# Designing a nanobody against a DUF305 protein

The target is a DUF305 domain-containing protein from Terrabacter sp. Soil810.

Target sequence: MSMFDGLSLMSMEEMTQLVTATGASFDRMWMQMMIKHHERAVAVARTELSQGSNGEAKQLAQAIIDARTKEIATMRALLKSALK

Starting nanobody, numbered sequentially along its chain: QVQLVESGGGPVEAGGSLRLSCAASGRTFSINFMAWFRQAPGKEREFLSVLKWSDGSTSIADSVKGRFTMSRDPAKITVYLQMNGLKPEDTAVYYCAAILETLGSSSSLPIPRFDWGQGTQVTVSS

A model of the two together, with the target as the first chain:
């Protein structure tokens, strides 16, 4: 669940839209796509919290959730201000 | 970083064909996508095609669909743009791009990085 999954998981349709965009449109599309990928990473980490038994692995999973959730909030705030 | 060298441009008569090449070198293991663009004098850069490196699948812009195709040679780390039925309106500088994620700062959001070639001129005469 690393930053490398972002580009490799993009559909050709998503990538085509991204490469044709510039400026604010590029930033908006990029952040929307990154939010989707972060939400998937969070979902996987929540599975470790609910199904795992190793305390250290659960602590790592919680740290991943916390970090990605903060990044999602930041990107959502930037998207909200760009819509003015 | 990735270095890109385009070739295969030049003058061609309307209705003719050209095949552009873009050879990649450097940190090529980092490439996720490769793309072709063009820019005519006084106009904005125009997207033409993109190729996903992991499986070779491609997407072509509607404006050139049916005339242009993109392909690759993975052994040479090279992509091609086959251009058929060329028109004077296709006159432009053609650019190759490699699209990759930056490896980096533990505190930074991942951001796509575009590495660009120098461009190759295509001139279609009537």
């Amino acid at each position: 669940m690393s930053m490398f999954d972002g580009l490799s998981l993009m559909s050709m349709e998503e990538m085509t839209q991204l490469v044709t965009a510039t400026g604010a449109s590029f930033d908006r599309m990029w952040m929307q796509m990154m939010i989707k990928h972060h939400e998937r990473a969070v979902a996987v980490a929540r599975t470790e919290l609910s199904q795992g038994s190793n305390g250290e692995a659960k602590q790592l999973a919680q740290a991943i959730i916390d970090a990605r959730t903060k990044e999602i909030a930041t990107m959502r705030a930037l998207l909200k201000s760009a819509l003015k | 970083q990735v270095q890109l060298v385009e070739s295969g441009g030049g003058p061609v008569e309307a209705g003719g064909s050209l095949r552009l090449s873009c050879a990649a070198s450097g940190r090529t293991f980092s490439i996720n996508f490769m793309a072709w663009f063009r820019q005519a004098p006084g106009k904005e850069r125009e997207f033409l095609s993109v190729l996903k490196w992991s499986d070779g699948s491609t997407s072509i812009a509607d404006s050139v669909k049916g005339r242009f195709t993109m392909s690759r040679d993975p052994a040479k780390i090279t992509v091609y743009l086959q251009m058929n039925g060329l028109k004077p309106e296709d006159t432009a500088v053609y650019y190759c791009a490699a699209i990759l994620e930056t490896l980096g700062s533990s505190s930074s959001l991942p951001i796509p990085r575009f590495d660009w070639g120098q461009g190759t001129q295509v001139t279609v005469s009537s």

All structures and binding effects described here are computed, not measured.

## Design 1

Problem: What happens on changing the nanobody's phenylalanine 33 to methionine in CDR1 and isoleucine 99 to glutamate in CDR3?

Solution: Predicted binding is weaker, and the model cannot place the nanobody reliably. Phe33 originally rests against target Met12 and Met15, while Ile99 grazes target Met15 and Val19. Losing a ring or adding a charge could each suit this nonpolar patch poorly.

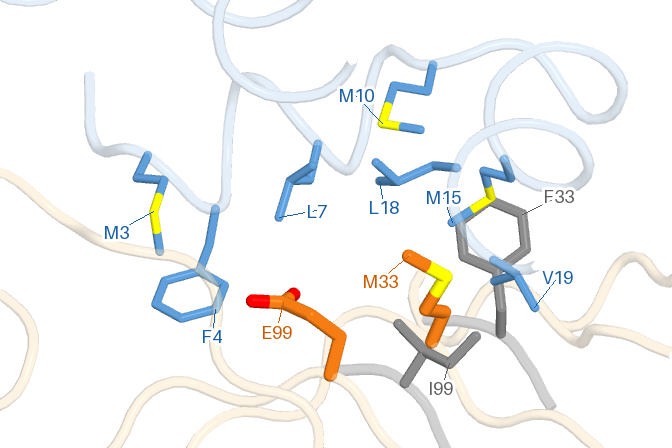
Phenylalanine 33 to methionine and isoleucine 99 to glutamate, with old side chains gray, new ones orange and target residues, including Met15 and Val19, blue. Each close-up shows one of several predicted models, with close polar atoms joined by dashes; the text goes by what most predictions agree on, which may be fewer bonds.

## Design 2

Problem: What does isoleucine 111 to valine do in CDR3?

Solution: Predicted affinity is about the same, and the edit is dropped. Either side chain only brushes target Trp30.

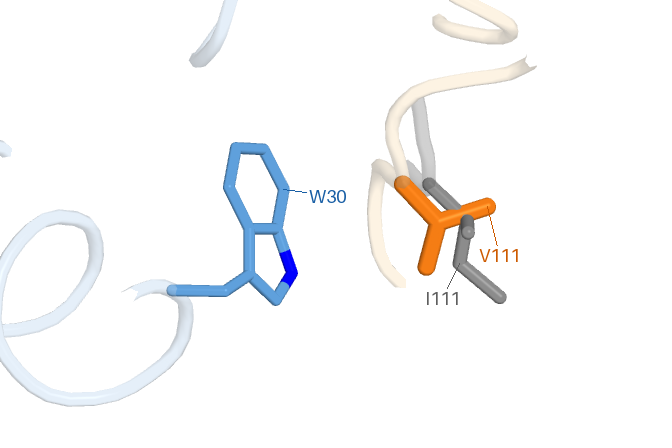
Isoleucine 111 to valine beside target Trp30.

## Design 3

Problem: How does lysine 52 to proline fare in CDR2?

Solution: This is a poorer predicted binder, with no dependable placement. Lys52 hydrogen-bonds to the target's Met10 backbone and lies against its Met12. Proline cannot donate that bond and may also distort the loop.

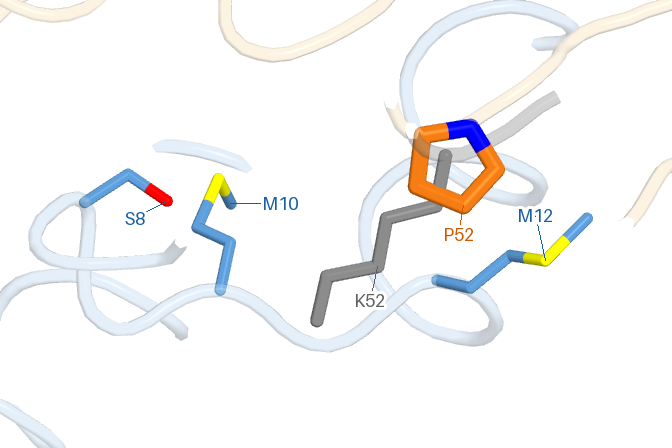
Lysine 52 to proline near target Met10 and Met12.

## Design 4

Problem: What about lysine 52 to arginine?

Solution: Predicted affinity increases, making this the best design so far. Arginine keeps both of lysine's contacts, while the nanobody's Phe33 loses target Met12, so the contacts do not explain the gain.

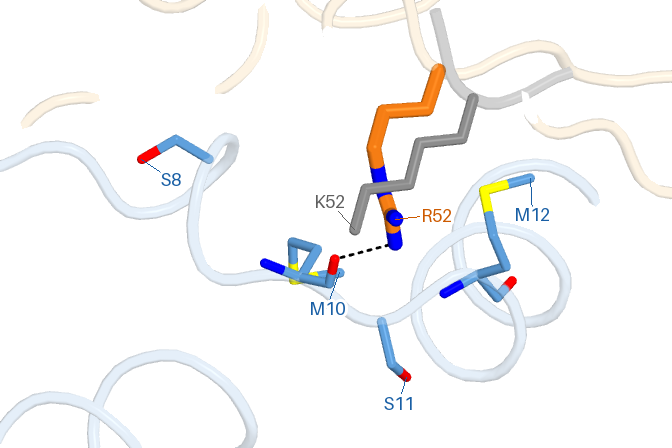
Lysine 52 to arginine near target Met10 and Met12.

## Design 5

Problem: What follows from serine 108 to lysine in CDR3?

Solution: Predicted binding is stronger, and Lys108 is kept. Ser108 skims target Glu71, whereas lysine has no lasting contact. Longer-range attraction to that glutamate is possible, but no direct interaction accounts for the result.

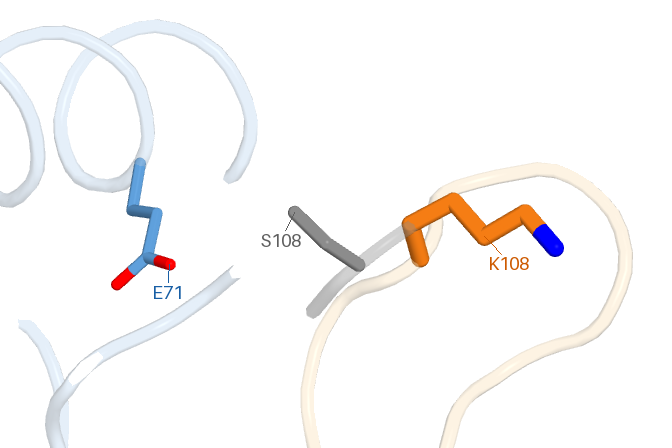
Serine 108 to lysine near target Glu71.

## Design 6

Problem: How do phenylalanine 33 to arginine and isoleucine 111 to valine fare together?

Solution: The design is far less likely to bind, by the model, and its placement is uncertain. Val111 alone makes little difference in design 2, which points to Arg33. Its charge probably fits badly where phenylalanine meets the target's nonpolar Leu7 and Met15.

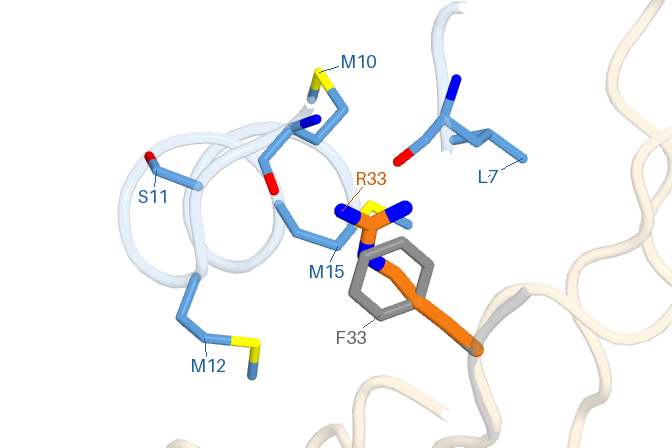
Phenylalanine 33 to arginine, overlaid on the earlier design's pose, near target Leu7 and Met15.

## Design 7

Problem: What does leucine 100 to serine do in CDR3?

Solution: Predicted affinity decreases, so leucine stays. Both residues make only glancing contact with target Leu7, leaving the loss unexplained.

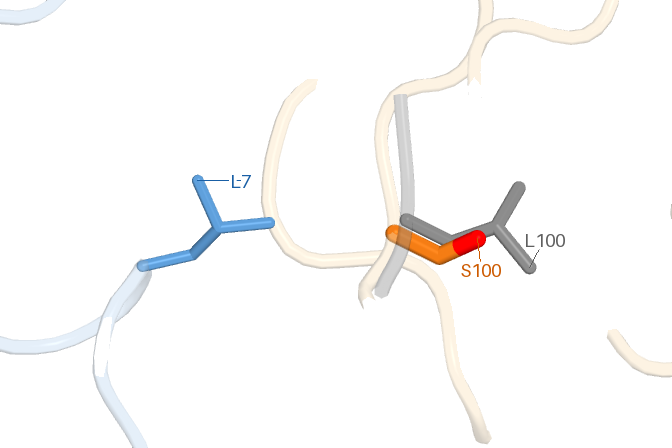
Leucine 100 to serine beside target Leu7.

## Design 8

Problem: What comes of asparagine 32 to proline and phenylalanine 33 to tryptophan in CDR1, threonine 58 to valine in CDR2, and leucine 103 to arginine in CDR3?

Solution: The result is a better predicted binder, and all four edits carry forward. Trp33 keeps phenylalanine's contacts with target Leu7 and Met15, adds Met10 and Met12, and hydrogen-bonds to the Leu7 backbone. Where Leu103 has no stable partner, Arg103 forms a salt bridge with target Glu71, though near the target's like-charged Arg68. Pro32 still meets target Leu7, and Val58 still grazes target Met12. The larger ring and the salt bridge are plausible contributors, but neither is tested alone.

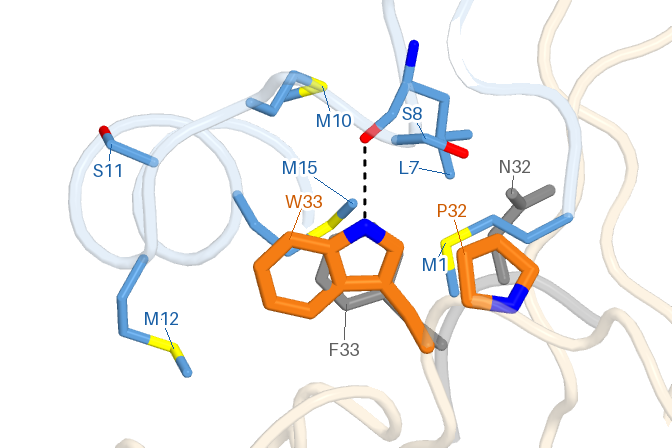
Phenylalanine 33 to tryptophan and asparagine 32 to proline near target Leu7, Met10, Met12 and Met15.

## Design 9

Problem: What happens with leucine 100 to phenylalanine and glutamate 101 to tryptophan in CDR3?

Solution: Predicted binding is far weaker than for the best design so far. Despite sitting near the target's like-charged Asp5, Glu101 hydrogen-bonds to the backbone of target Gly6 and Leu7. Trp101 retains only the contact with target Trp30, and Phe100 loses its predecessor's light touch on target Leu7. The lost hydrogen bonds are a likely cause, though either edit may contribute.

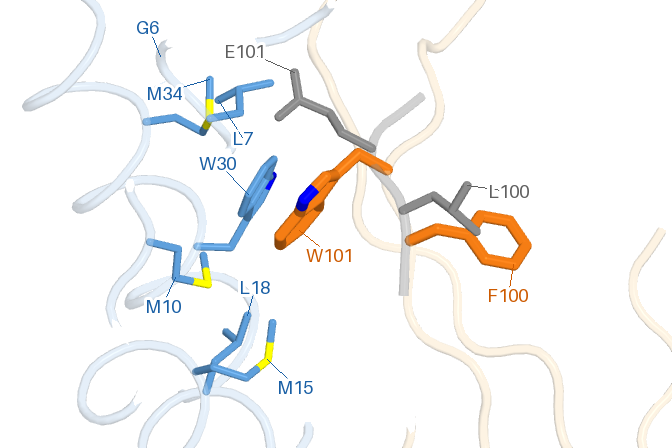
Glutamate 101 to tryptophan and leucine 100 to phenylalanine near target Gly6, Leu7 and Trp30.

## Design 10

Problem: How does serine 57 to threonine fare in CDR2?

Solution: Predicted affinity hardly moves, so serine stays. Threonine, larger by a methyl group, makes fuller contact with target Met12 to no evident benefit.

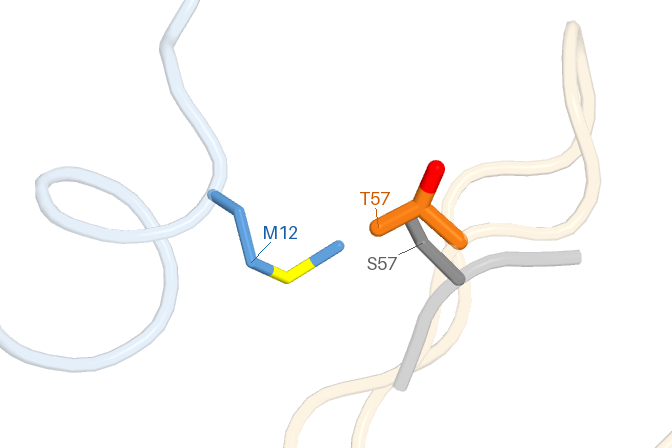
Serine 57 to threonine beside target Met12.

## Design 11

Problem: What about isoleucine 111 to threonine?

Solution: The design is about as likely to bind, by the model, and is set aside. Like isoleucine and valine, threonine just skims target Trp30, suggesting a tolerant position.

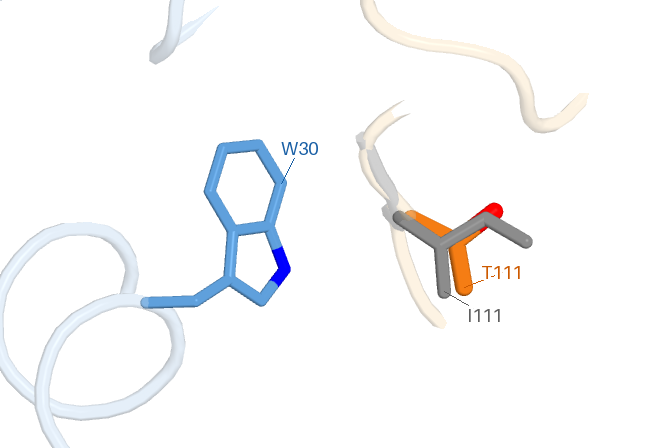
Isoleucine 111 to threonine beside target Trp30.

## Design 12

Problem: What follows from proline 32 to glutamate in CDR1 and serine 59 to tyrosine in CDR2?

Solution: Predicted affinity decreases. Glu32 still meets target Leu7 but brings negative charge near target Asp5. Tyr59 lies against target Met12 and Thr16 without serine's hydrogen bond to Thr16. Repulsion, the missing bond or both could be responsible.

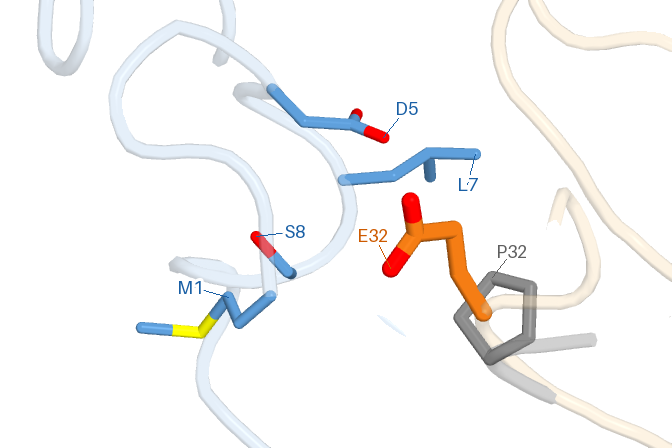
Proline 32 to glutamate near target Asp5 and Leu7.

## Design 13

Problem: What does leucine 100 to isoleucine do?

Solution: Predicted binding is essentially unchanged, and leucine remains. Both isomers only just reach target Leu7.

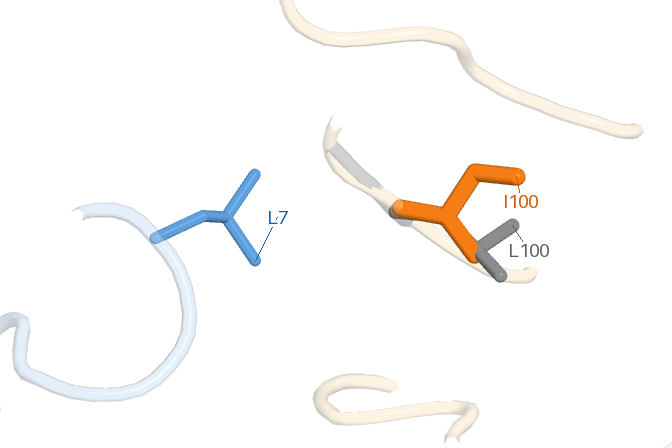
Leucine 100 to isoleucine beside target Leu7.

## Design 14

Problem: What comes of reverting arginine 52 to lysine, valine 58 to threonine, and also changing arginine 103 to serine and phenylalanine 114 to tyrosine in CDR3?

Solution: This is a poorer predicted binder. Ser103 gives up the salt bridge to target Glu71, and Tyr114 keeps target Phe26 but loses Val19. Lys52 gains a hydrogen bond to the target's Met10 backbone, and position 58 stays marginal. The losses may outweigh that bond, but no single edit can be blamed.

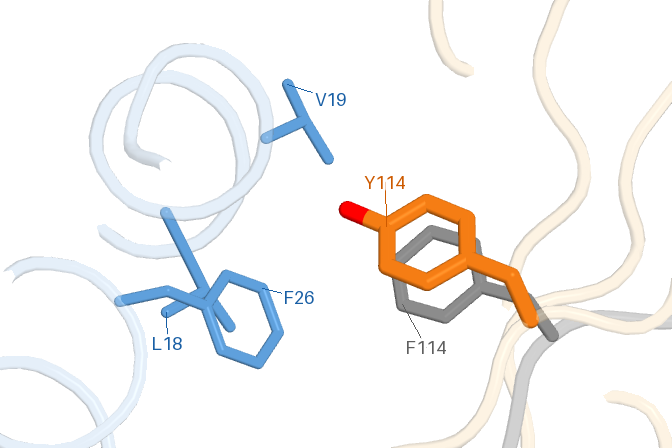
Phenylalanine 114 to tyrosine near target Val19 and Phe26.

## Design 15

Problem: How do serine 30 to arginine, serine 59 to methionine, proline 112 to valine and phenylalanine 114 to aspartate, spanning all three CDRs, fare together?

Solution: Predicted affinity decreases sharply. Asp114 loses target Val19 and Phe26, a nonpolar surface ill suited to a carboxylate. Val112 loses target Trp30, as does the backbone hydrogen bond from nanobody Pro110. Met59 touches target Thr16 without serine's hydrogen bond, and Arg30 merely brushes target Phe4. Several losses probably add up.

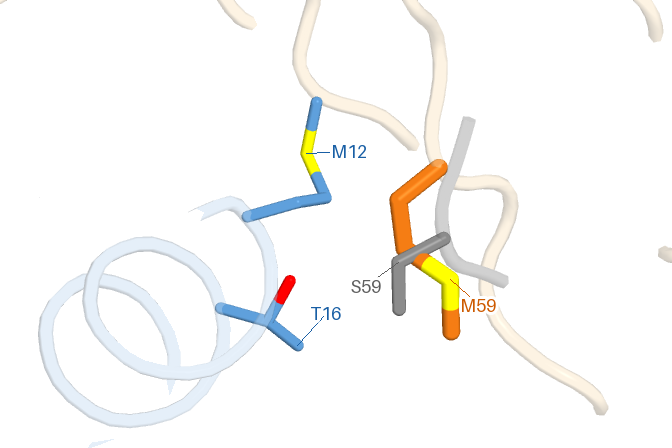
Serine 59 to methionine near target Met12 and Thr16.

## Design 16

Problem: What happens with tryptophan 33 to isoleucine in CDR1 and serine 54 to methionine in CDR2?

Solution: Predicted binding is much weaker. Ile33 still touches target Leu7 and Met15 but loses Met10, Met12 and the backbone hydrogen bond. Met54 gains a contact with target Ser8. The result fits a preference for a large ring at 33, although the two edits are not separated.

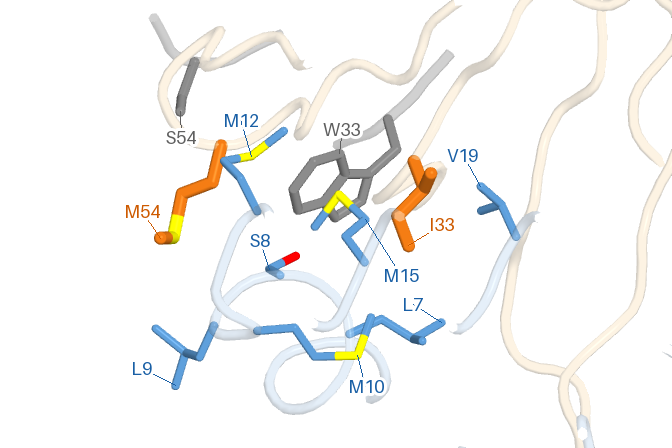
Tryptophan 33 to isoleucine and serine 54 to methionine near target Leu7, Ser8, Met10, Met12 and Met15.

## Design 17

Problem: What follows from leucine 100 to serine and glycine 104 to serine in CDR3?

Solution: The design is more likely to bind, by the model, and both edits are kept. The contacts do not explain why: Ser100 still grazes target Leu7, and position 104 has no lasting partner before or after. Elsewhere, nanobody Ser59 settles against target Thr16, while Phe114 loses target Val19. Since Ser100 alone weakens predicted binding in design 7, its effect may depend on Ser104 or on the edits adopted in between.

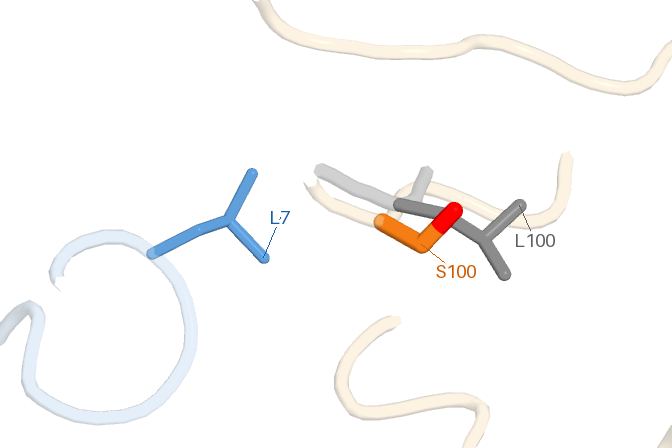
Leucine 100 to serine beside target Leu7.

## What the predictions favor

Design 17 is the best overall, a far better predicted binder than the start, with a confidently modelled interface. It carries Pro32, Trp33, Arg52, Val58, Ser100, Arg103, Ser104 and Lys108.

Final sequence: QVQLVESGGGPVEAGGSLRLSCAASGRTFSIPWMAWFRQAPGKEREFLSVLRWSDGSVSIADSVKGRFTMSRDPAKITVYLQMNGLKPEDTAVYYCAAISETRSSSSKLPIPRFDWGQGTQVTVSS

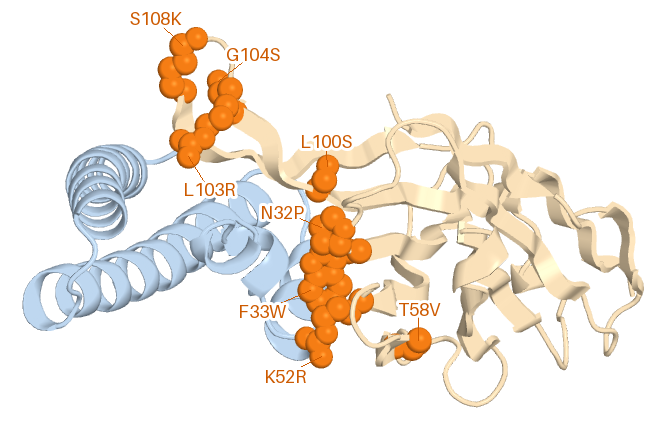
The final complex, with the target pale blue, the nanobody pale orange and side chains that differ from the start as orange spheres.

The predictions favor nonpolar cover for the target's methionine-rich surface, secured by hydrogen bonds. On the nanobody, that means a large aromatic at 33, with tryptophan spanning target Leu7, Met10, Met12 and Met15, and Pro112 and Phe114 over the target's Phe26 and Trp30 patch. The favored polar residues are Glu101 for the target's Gly6 and Leu7 backbone, a small hydroxyl side chain at 59 for its Thr16, Arg52 beside its Met12, and Arg103 for its Glu71. Positions 57 and 111 tolerate the modest changes tried.

The predictions disfavor proline at 52 and, on the evidence of combined edits, smaller or charged residues at 33, acidic residues at 32, 99 or 114, and bulky replacements that sacrifice the hydrogen bonds at 59 or 101.